The target is the phosphoribosylformylglycinamidine synthase subunit PurS, from the Terrabacteria group.

Target sequence: MYYKATIRVTLRPSVLDPAGVAVRSGLQQLGYTGVSNVRIGKYIELELEATDDAEARRQIDRLCDQMLANPVIEVYKFEIAALEAAAR

Starting nanobody, numbered sequentially along the chain: EVQLVESGGGLVQPGGSLRLSCAASGRTDGILSMGWYRQAPGKGRELVAGIKSTGRITGYADSVKGRFTISRDNAKNTLYLQMNSLRPEDTAVYYCAFREFGGRGLGPEEFEYWGQGTLVTVSS

All structures and binding outcomes here are computer predictions rather than measurements.

The first design, G30L/E100D, is predicted to strengthen binding and becomes the incumbent. In CDR3, Asp100 keeps the salt bridge that Glu100 made with the target's Lys77, though the shorter side chain no longer packs against it. In CDR1, Gly30 only grazed target Arg57, and Leu30 finds no lasting partner. The binder's Leu32 also loses contact with target Tyr76, so the contacts do not explain the gain.

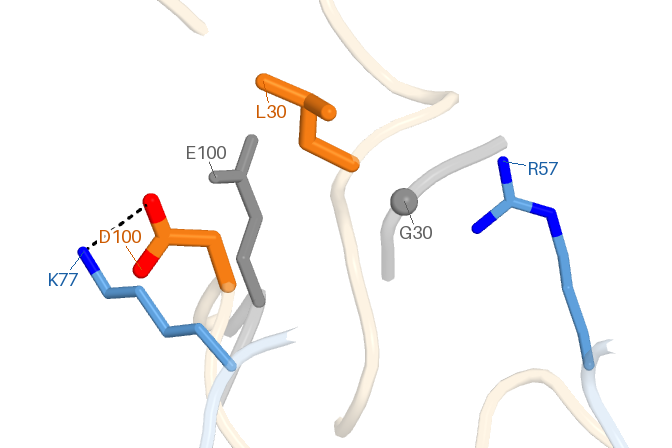
G30L and E100D near target Arg57 and Lys77, with old side chains in gray, new ones in orange and target residues in blue. In every panel, a dashed line is a polar contact in that particular model; the text counts only contacts that most of the models share.

With L32N/T54N/E109L, the modelled interaction gets much weaker, and the design is discarded. Leu32 lay against the target's Phe78, Thr54 in CDR2 against its Arg58 and Asp61, and Glu109 had no regular contact. The variant cannot be placed reliably. Polar asparagine may be a poor partner for the Phe78 ring, but any of the three substitutions could be responsible.

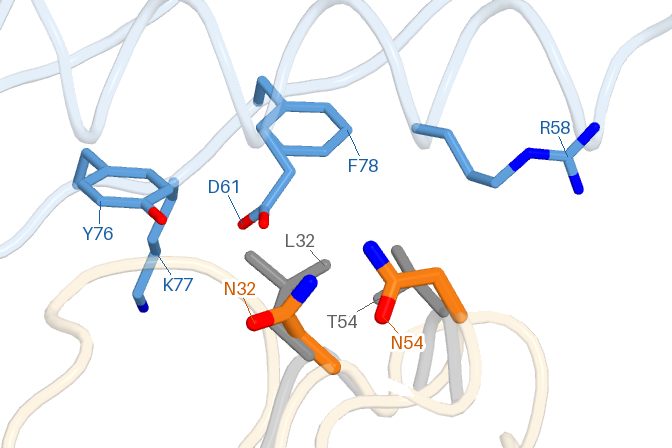
L32N and T54N laid onto the incumbent's pose, with target Arg58, Asp61, Tyr76, Lys77 and Phe78.

G107P is expected to give a weaker binder, so it is not kept. Gly107 in CDR3 had no consistent contact with the target, yet the proline variant has no dependable binding pose. Proline restricts the backbone far more than glycine does, which may disfavor the shape this version of the loop needs.

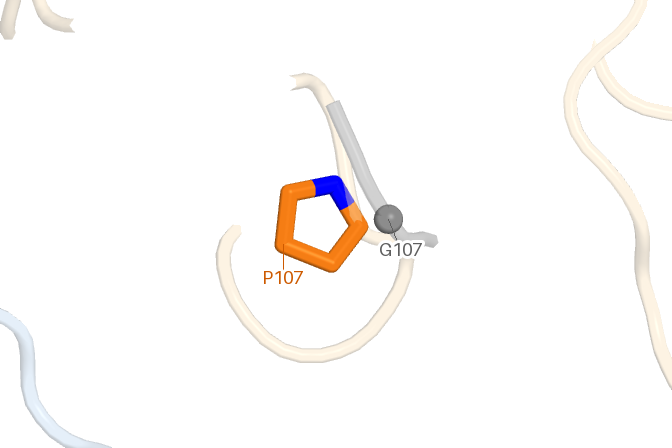
G107P, with no target residue close enough to be drawn.

G102I/G105F/L106Y is predicted to strengthen binding, and all three substitutions are carried forward. Ile102 retains the glycine's backbone hydrogen bond with target Tyr76 and adds side-chain packing against Tyr76 and Phe78. Unlike the leucine it replaces, Tyr106 engages the target, resting on Arg12 and hydrogen bonding to the backbone of Pro71. Phe105 makes no stable contact, where glycine had brushed those two residues.

The pose also shifts: binder Leu32 moves from target Phe78 to Lys77, and binder Thr54 leaves Arg58, gaining contact with Phe78 and a hydrogen bond to Asp61. Covering more of the target with nonpolar side chains plausibly helps, though no single substitution can take the credit.

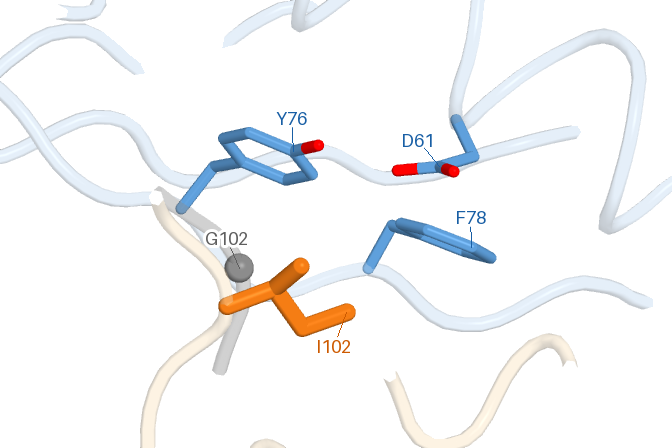
G102I with target Asp61, Tyr76 and Phe78.

The design L32F/T54P/R104Q is expected to be a weaker binder and is set aside. Phe32 reaches target Phe78 as well as Lys77. However, Pro54, which has no hydroxyl, loses the threonine's hydrogen bond to target Asp61 along with its packing, and Gln104 only skims target Pro71, against which the arginine rested. The binder's Lys52 also loses its salt bridge with Asp61 and its hydrogen bond to Tyr76. New contacts from binder Arg56 and Glu110 apparently do not compensate.

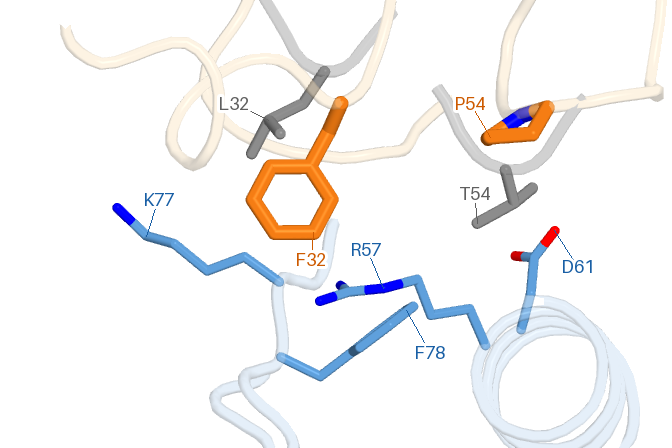
T54P and L32F with target Arg57, Asp61, Lys77 and Phe78.

D100Y/R104Y is predicted to weaken binding sharply, leaving the incumbent in place. In that incumbent, Asp100 is only marginally in touch with target Lys77, while Arg104 lies against Pro71 and makes a backbone hydrogen bond with Arg12. The variant has no trustworthy pose. Two charged side chains become bulky rings at once, so their effects cannot be separated here.

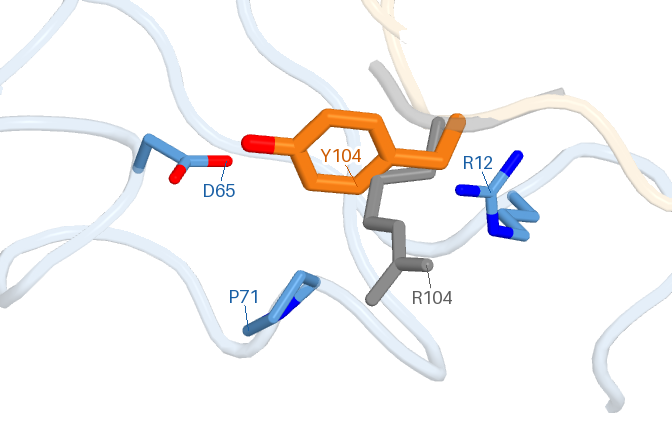
R104Y laid onto the incumbent's pose, with target Arg12, Asp65 and Pro71.

When G107P is made on the present incumbent, the modelled interaction gets stronger, and the proline is adopted. Pro107 itself just brushes target Arg12, but the binder's Phe105 now packs against Pro71 and its Glu110 against Pro13. Binder Thr54 gives up its hydrogen bond to Asp61 and its contact with Phe78. The same substitution was unfavorable before positions 102, 105 and 106 changed, which suggests that proline supports the shape of the remodelled loop. A substitution's value can depend on its neighbors.

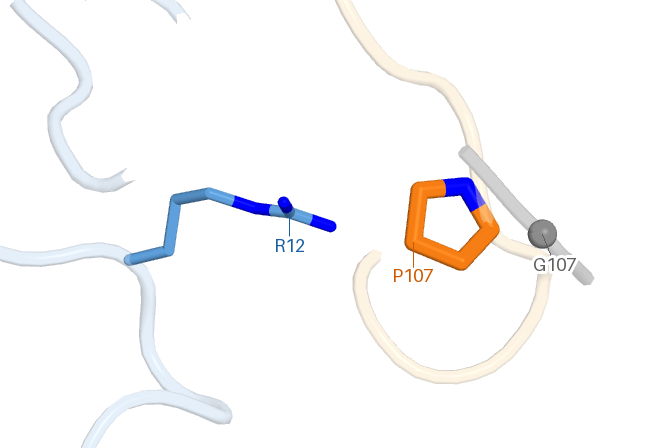
G107P beside target Arg12.

F101M/R104W is expected to be a far weaker binder and is rejected. Phe101 sat against the target's Pro13 and Val75, while Arg104 paired with Asp65 and leaned on Pro71. No credible pose emerges for the variant. Methionine lacks the flat ring and tryptophan lacks the positive charge, and either loss could matter.

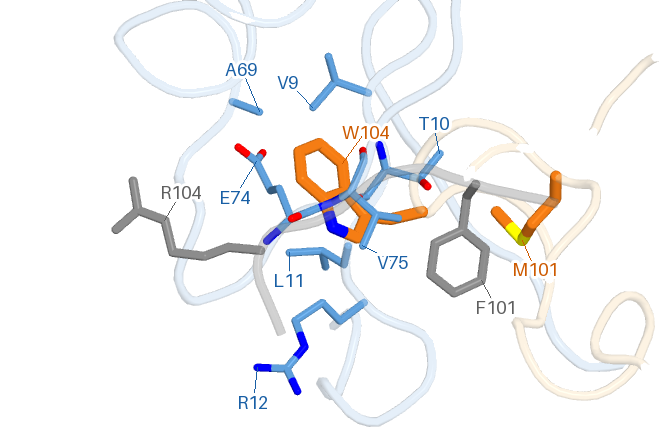
F101M and R104W laid onto the incumbent's pose, with target Val9, Thr10, Leu11, Arg12, Ala69, Glu74 and Val75.

The single substitution G103N makes the modelled interaction much weaker and is not retained. Gly103 had only slight contact with target Val75, yet with asparagine the binder's placement becomes uncertain. There may be no room for this side chain, or the loop may need backbone angles that glycine adopts most easily. A residue with little contact is not necessarily free to change.

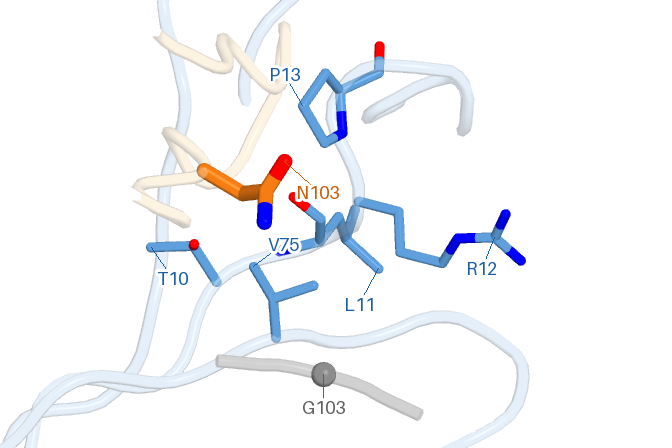
G103N laid onto the incumbent's pose, with target Thr10, Leu11, Arg12, Pro13 and Val75.

D100P/F105Y is predicted to weaken binding greatly, and the incumbent stands. Asp100 formed a salt bridge with target Lys77, and Phe105 lay across target Arg12 and Pro71. Proline removes the charge and constrains the backbone, while tyrosine adds a hydroxyl to a packed ring. Without a reliable pose for the variant, it is unclear which matters more.

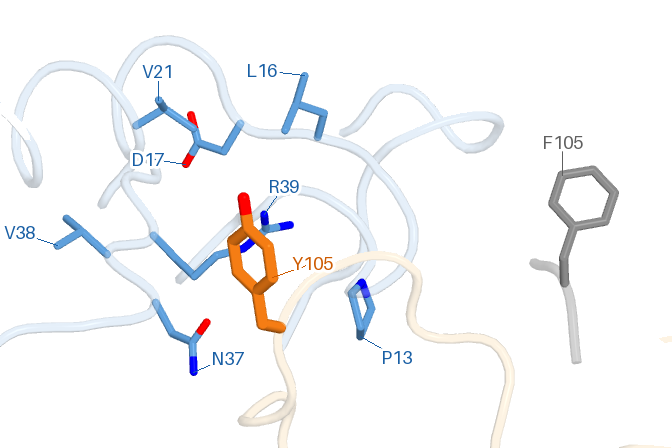
F105Y laid onto the incumbent's pose, with target Pro13, Leu16, Asp17, Val21, Asn37, Val38 and Arg39.

F101L/I102M gives what is expected to be a much weaker binder, so neither substitution is kept. Met102 reproduces the isoleucine's backbone hydrogen bond with target Tyr76 and its packing against Tyr76 and Phe78. Leu101 holds on to target Val75 but trades Pro13 for Lys77, and binder Phe105 loses target Pro71. A few contacts appear elsewhere, including binder Thr54's hydrogen bond to Asp61. The pattern hints that a ring at position 101 spans Pro13 and Val75 better than leucine does, although methionine's flexibility at 102 could also carry a cost.

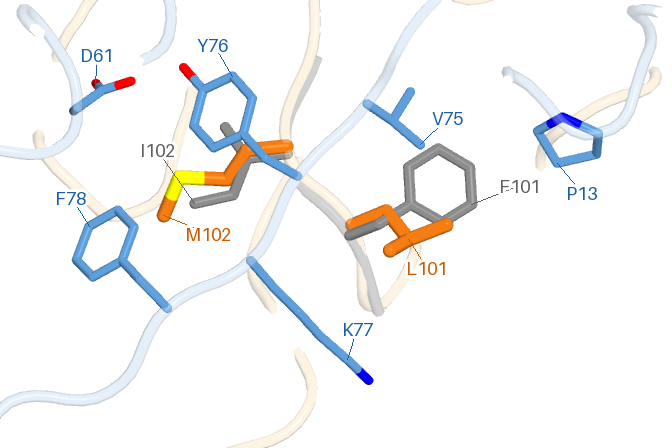
I102M and F101L with target Pro13, Asp61, Val75, Tyr76, Lys77 and Phe78.

Under R56K/F101K/E110M, the modelled interaction gets far weaker, and the design is dropped. Arg56 had a salt bridge with target Asp61, though it sat close to the like-charged Arg62. Phe101 covered target Pro13 and Val75, and Glu110 paired with Arg12 while touching Pro13. The variant finds no convincing pose. Putting a charge on a nonpolar patch and removing Arg12's acidic partner are both plausible causes.

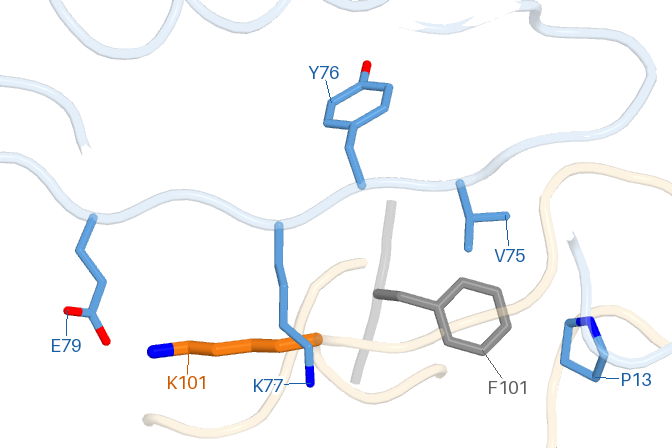
F101K laid onto the incumbent's pose, with target Pro13, Val75, Tyr76, Lys77 and Glu79.

R104Y alone is predicted to weaken binding severely and is turned down. Arg104 offered a salt bridge to target Asp65 and a long side chain to lie against Pro71, whereas the tyrosine variant cannot be positioned with confidence. Here the effect belongs to one substitution, and it suggests that a neutral ring cannot replace arginine's combination of reach, flexibility and charge.

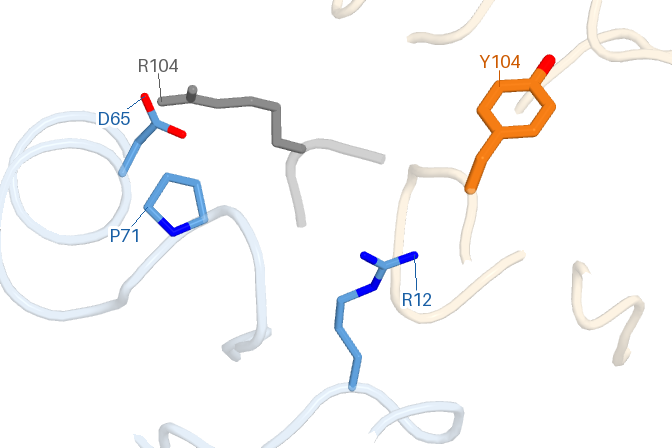
R104Y laid onto the incumbent's pose, with target Arg12, Asp65 and Pro71.

D100N/F105I leaves predicted binding essentially unchanged and does not displace the incumbent. Neutral Asn100 loses the salt bridge and retains only a glancing contact with target Lys77. Ile105 settles on target Val72 instead of Arg12 and Pro71, while binder Glu110 gains packing against Arg12 and a hydrogen bond to Ser14. Gains may be offsetting losses, but neither the acid at 100 nor the ring at 105 appears indispensable.

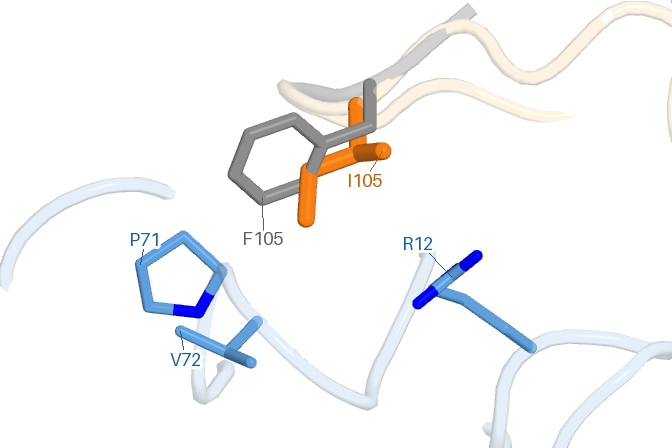
F105I with target Arg12, Pro71 and Val72.

L32M/Y106W is expected to be a stronger binder and becomes the incumbent. Leu32 reached only target Lys77, whereas the longer, flexible Met32 also reaches Phe78. Tyr106 no longer had a persistent target contact by this stage, and Trp106 has none either. Elsewhere, binder Lys52 loses its hydrogen bond to Tyr76, Arg56 its salt bridge with Asp61, and Ile102 its contact with Phe78. Methionine's fit is a plausible source of the gain, but an indirect effect of tryptophan cannot be excluded.

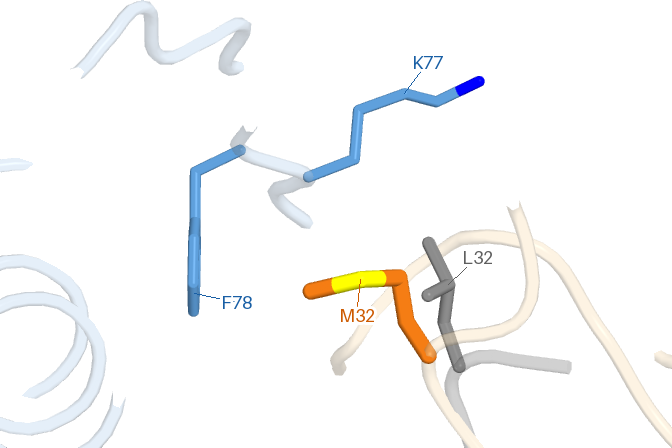
L32M with target Lys77 and Phe78.

With I102L, the modelled interaction stays about as strong, so isoleucine remains. Leu102 preserves the backbone hydrogen bond and packing with target Tyr76 and also touches Phe78, while binder Arg104 regains its salt bridge with Asp65. Either branched nonpolar residue seems to fit, and additional contacts need not mean stronger predicted binding.

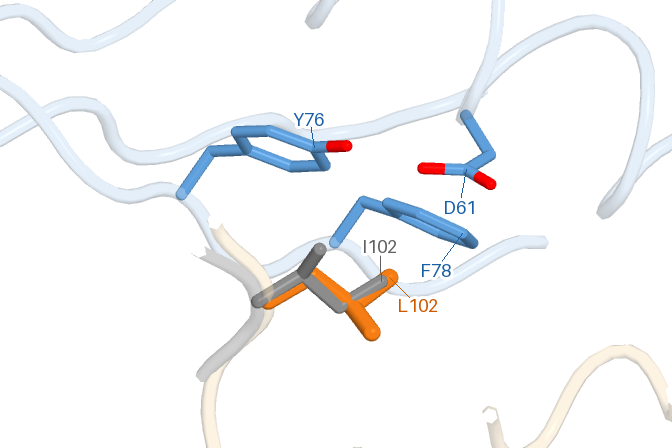
I102L with target Asp61, Tyr76 and Phe78.

M32W/P107A is predicted to weaken binding substantially and is not adopted. Trp32 touches the same target residues as methionine, Lys77 and Phe78. Ala107 loses the proline's faint contact with target Arg12, and binder Glu110 comes away from Pro13. These small changes hardly account for so large a drop. The loop may miss proline's rigidity, or tryptophan may be an awkward fit.

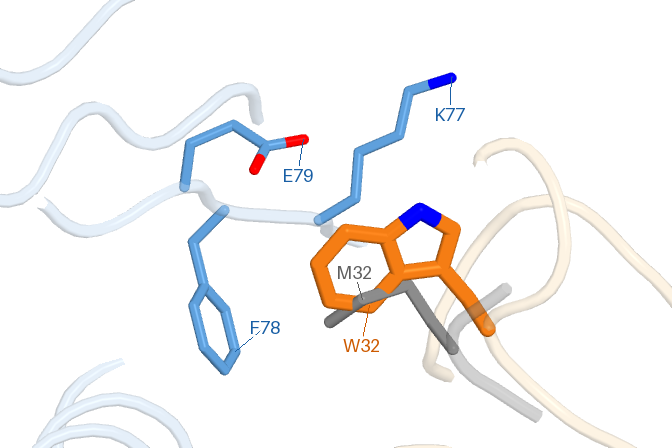
M32W with target Lys77, Phe78 and Glu79.

D100G/R104G is expected to be a much weaker binder, and the incumbent is retained. The glycines remove the side chains that formed a salt bridge with target Lys77 and packed against Pro71, and no well-defined pose remains. Two more glycines may also leave CDR3 too flexible to hold its shape.

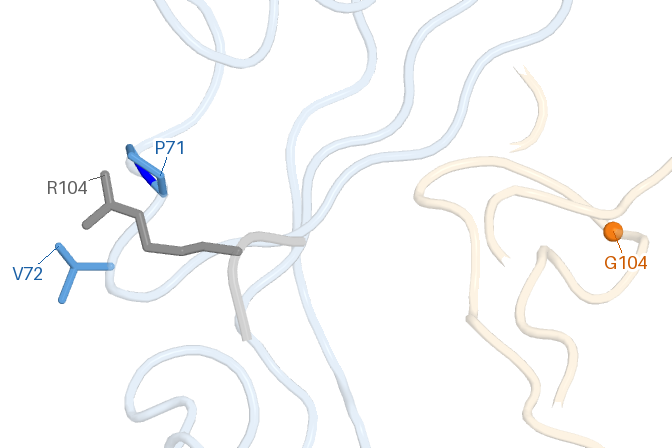
R104G laid onto the incumbent's pose, with target Pro71 and Val72.

The best design overall is the incumbent established by L32M/Y106W. Relative to the start it carries G30L/L32M/E100D/G102I/G105F/L106W/G107P, its interface is modelled with confidence, and it is expected to be a far stronger binder.

Final sequence: EVQLVESGGGLVQPGGSLRLSCAASGRTDLIMSMGWYRQAPGKGRELVAGIKSTGRITGYADSVKGRFTISRDNAKNTLYLQMNSLRPEDTAVYYCAFRDFIGRFWPPEEFEYWGQGTLVTVSS

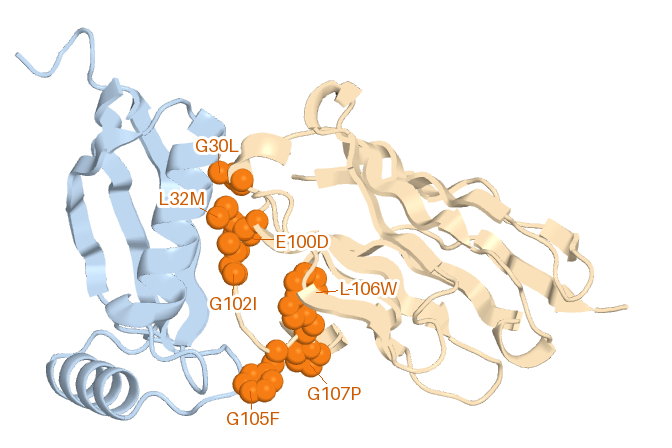
The whole final complex, with the target in pale blue, the binder in pale orange and side chains that differ from the start as orange spheres.

Against this target, the predictions favor nonpolar packing along the strand from Val75 to Phe78 and over the nearby loops. On the binder, that means phenylalanine at 101 across target Pro13 and Val75, and isoleucine or leucine at 102, whose backbone hydrogen bonds to Tyr76. Methionine at 32 suits target Lys77 and Phe78, while a nonpolar residue at 105 covers Val72, with phenylalanine also reaching Arg12.

Around this core, the favored designs match the target's charges: binder Lys52 pairs with Asp61, Glu110 with Arg12 and, more dispensably, Asp100 with Lys77. Binder Thr54 rests against target Arg57 and Asp61, and Arg104 against Pro71, within reach of Asp65. Loop shape seems to matter too, with glycine preferred at 103 and proline at 107 once the neighboring substitutions are present.

The clearest things to avoid are asparagine at 103 and tyrosine at 104, each predicted to weaken binding greatly on its own. Every other design that replaces Arg104, and every one that replaces Phe101 or Thr54 or puts an aromatic ring or asparagine at 32, is also expected to bind more weakly, though accompanying substitutions make those warnings less certain.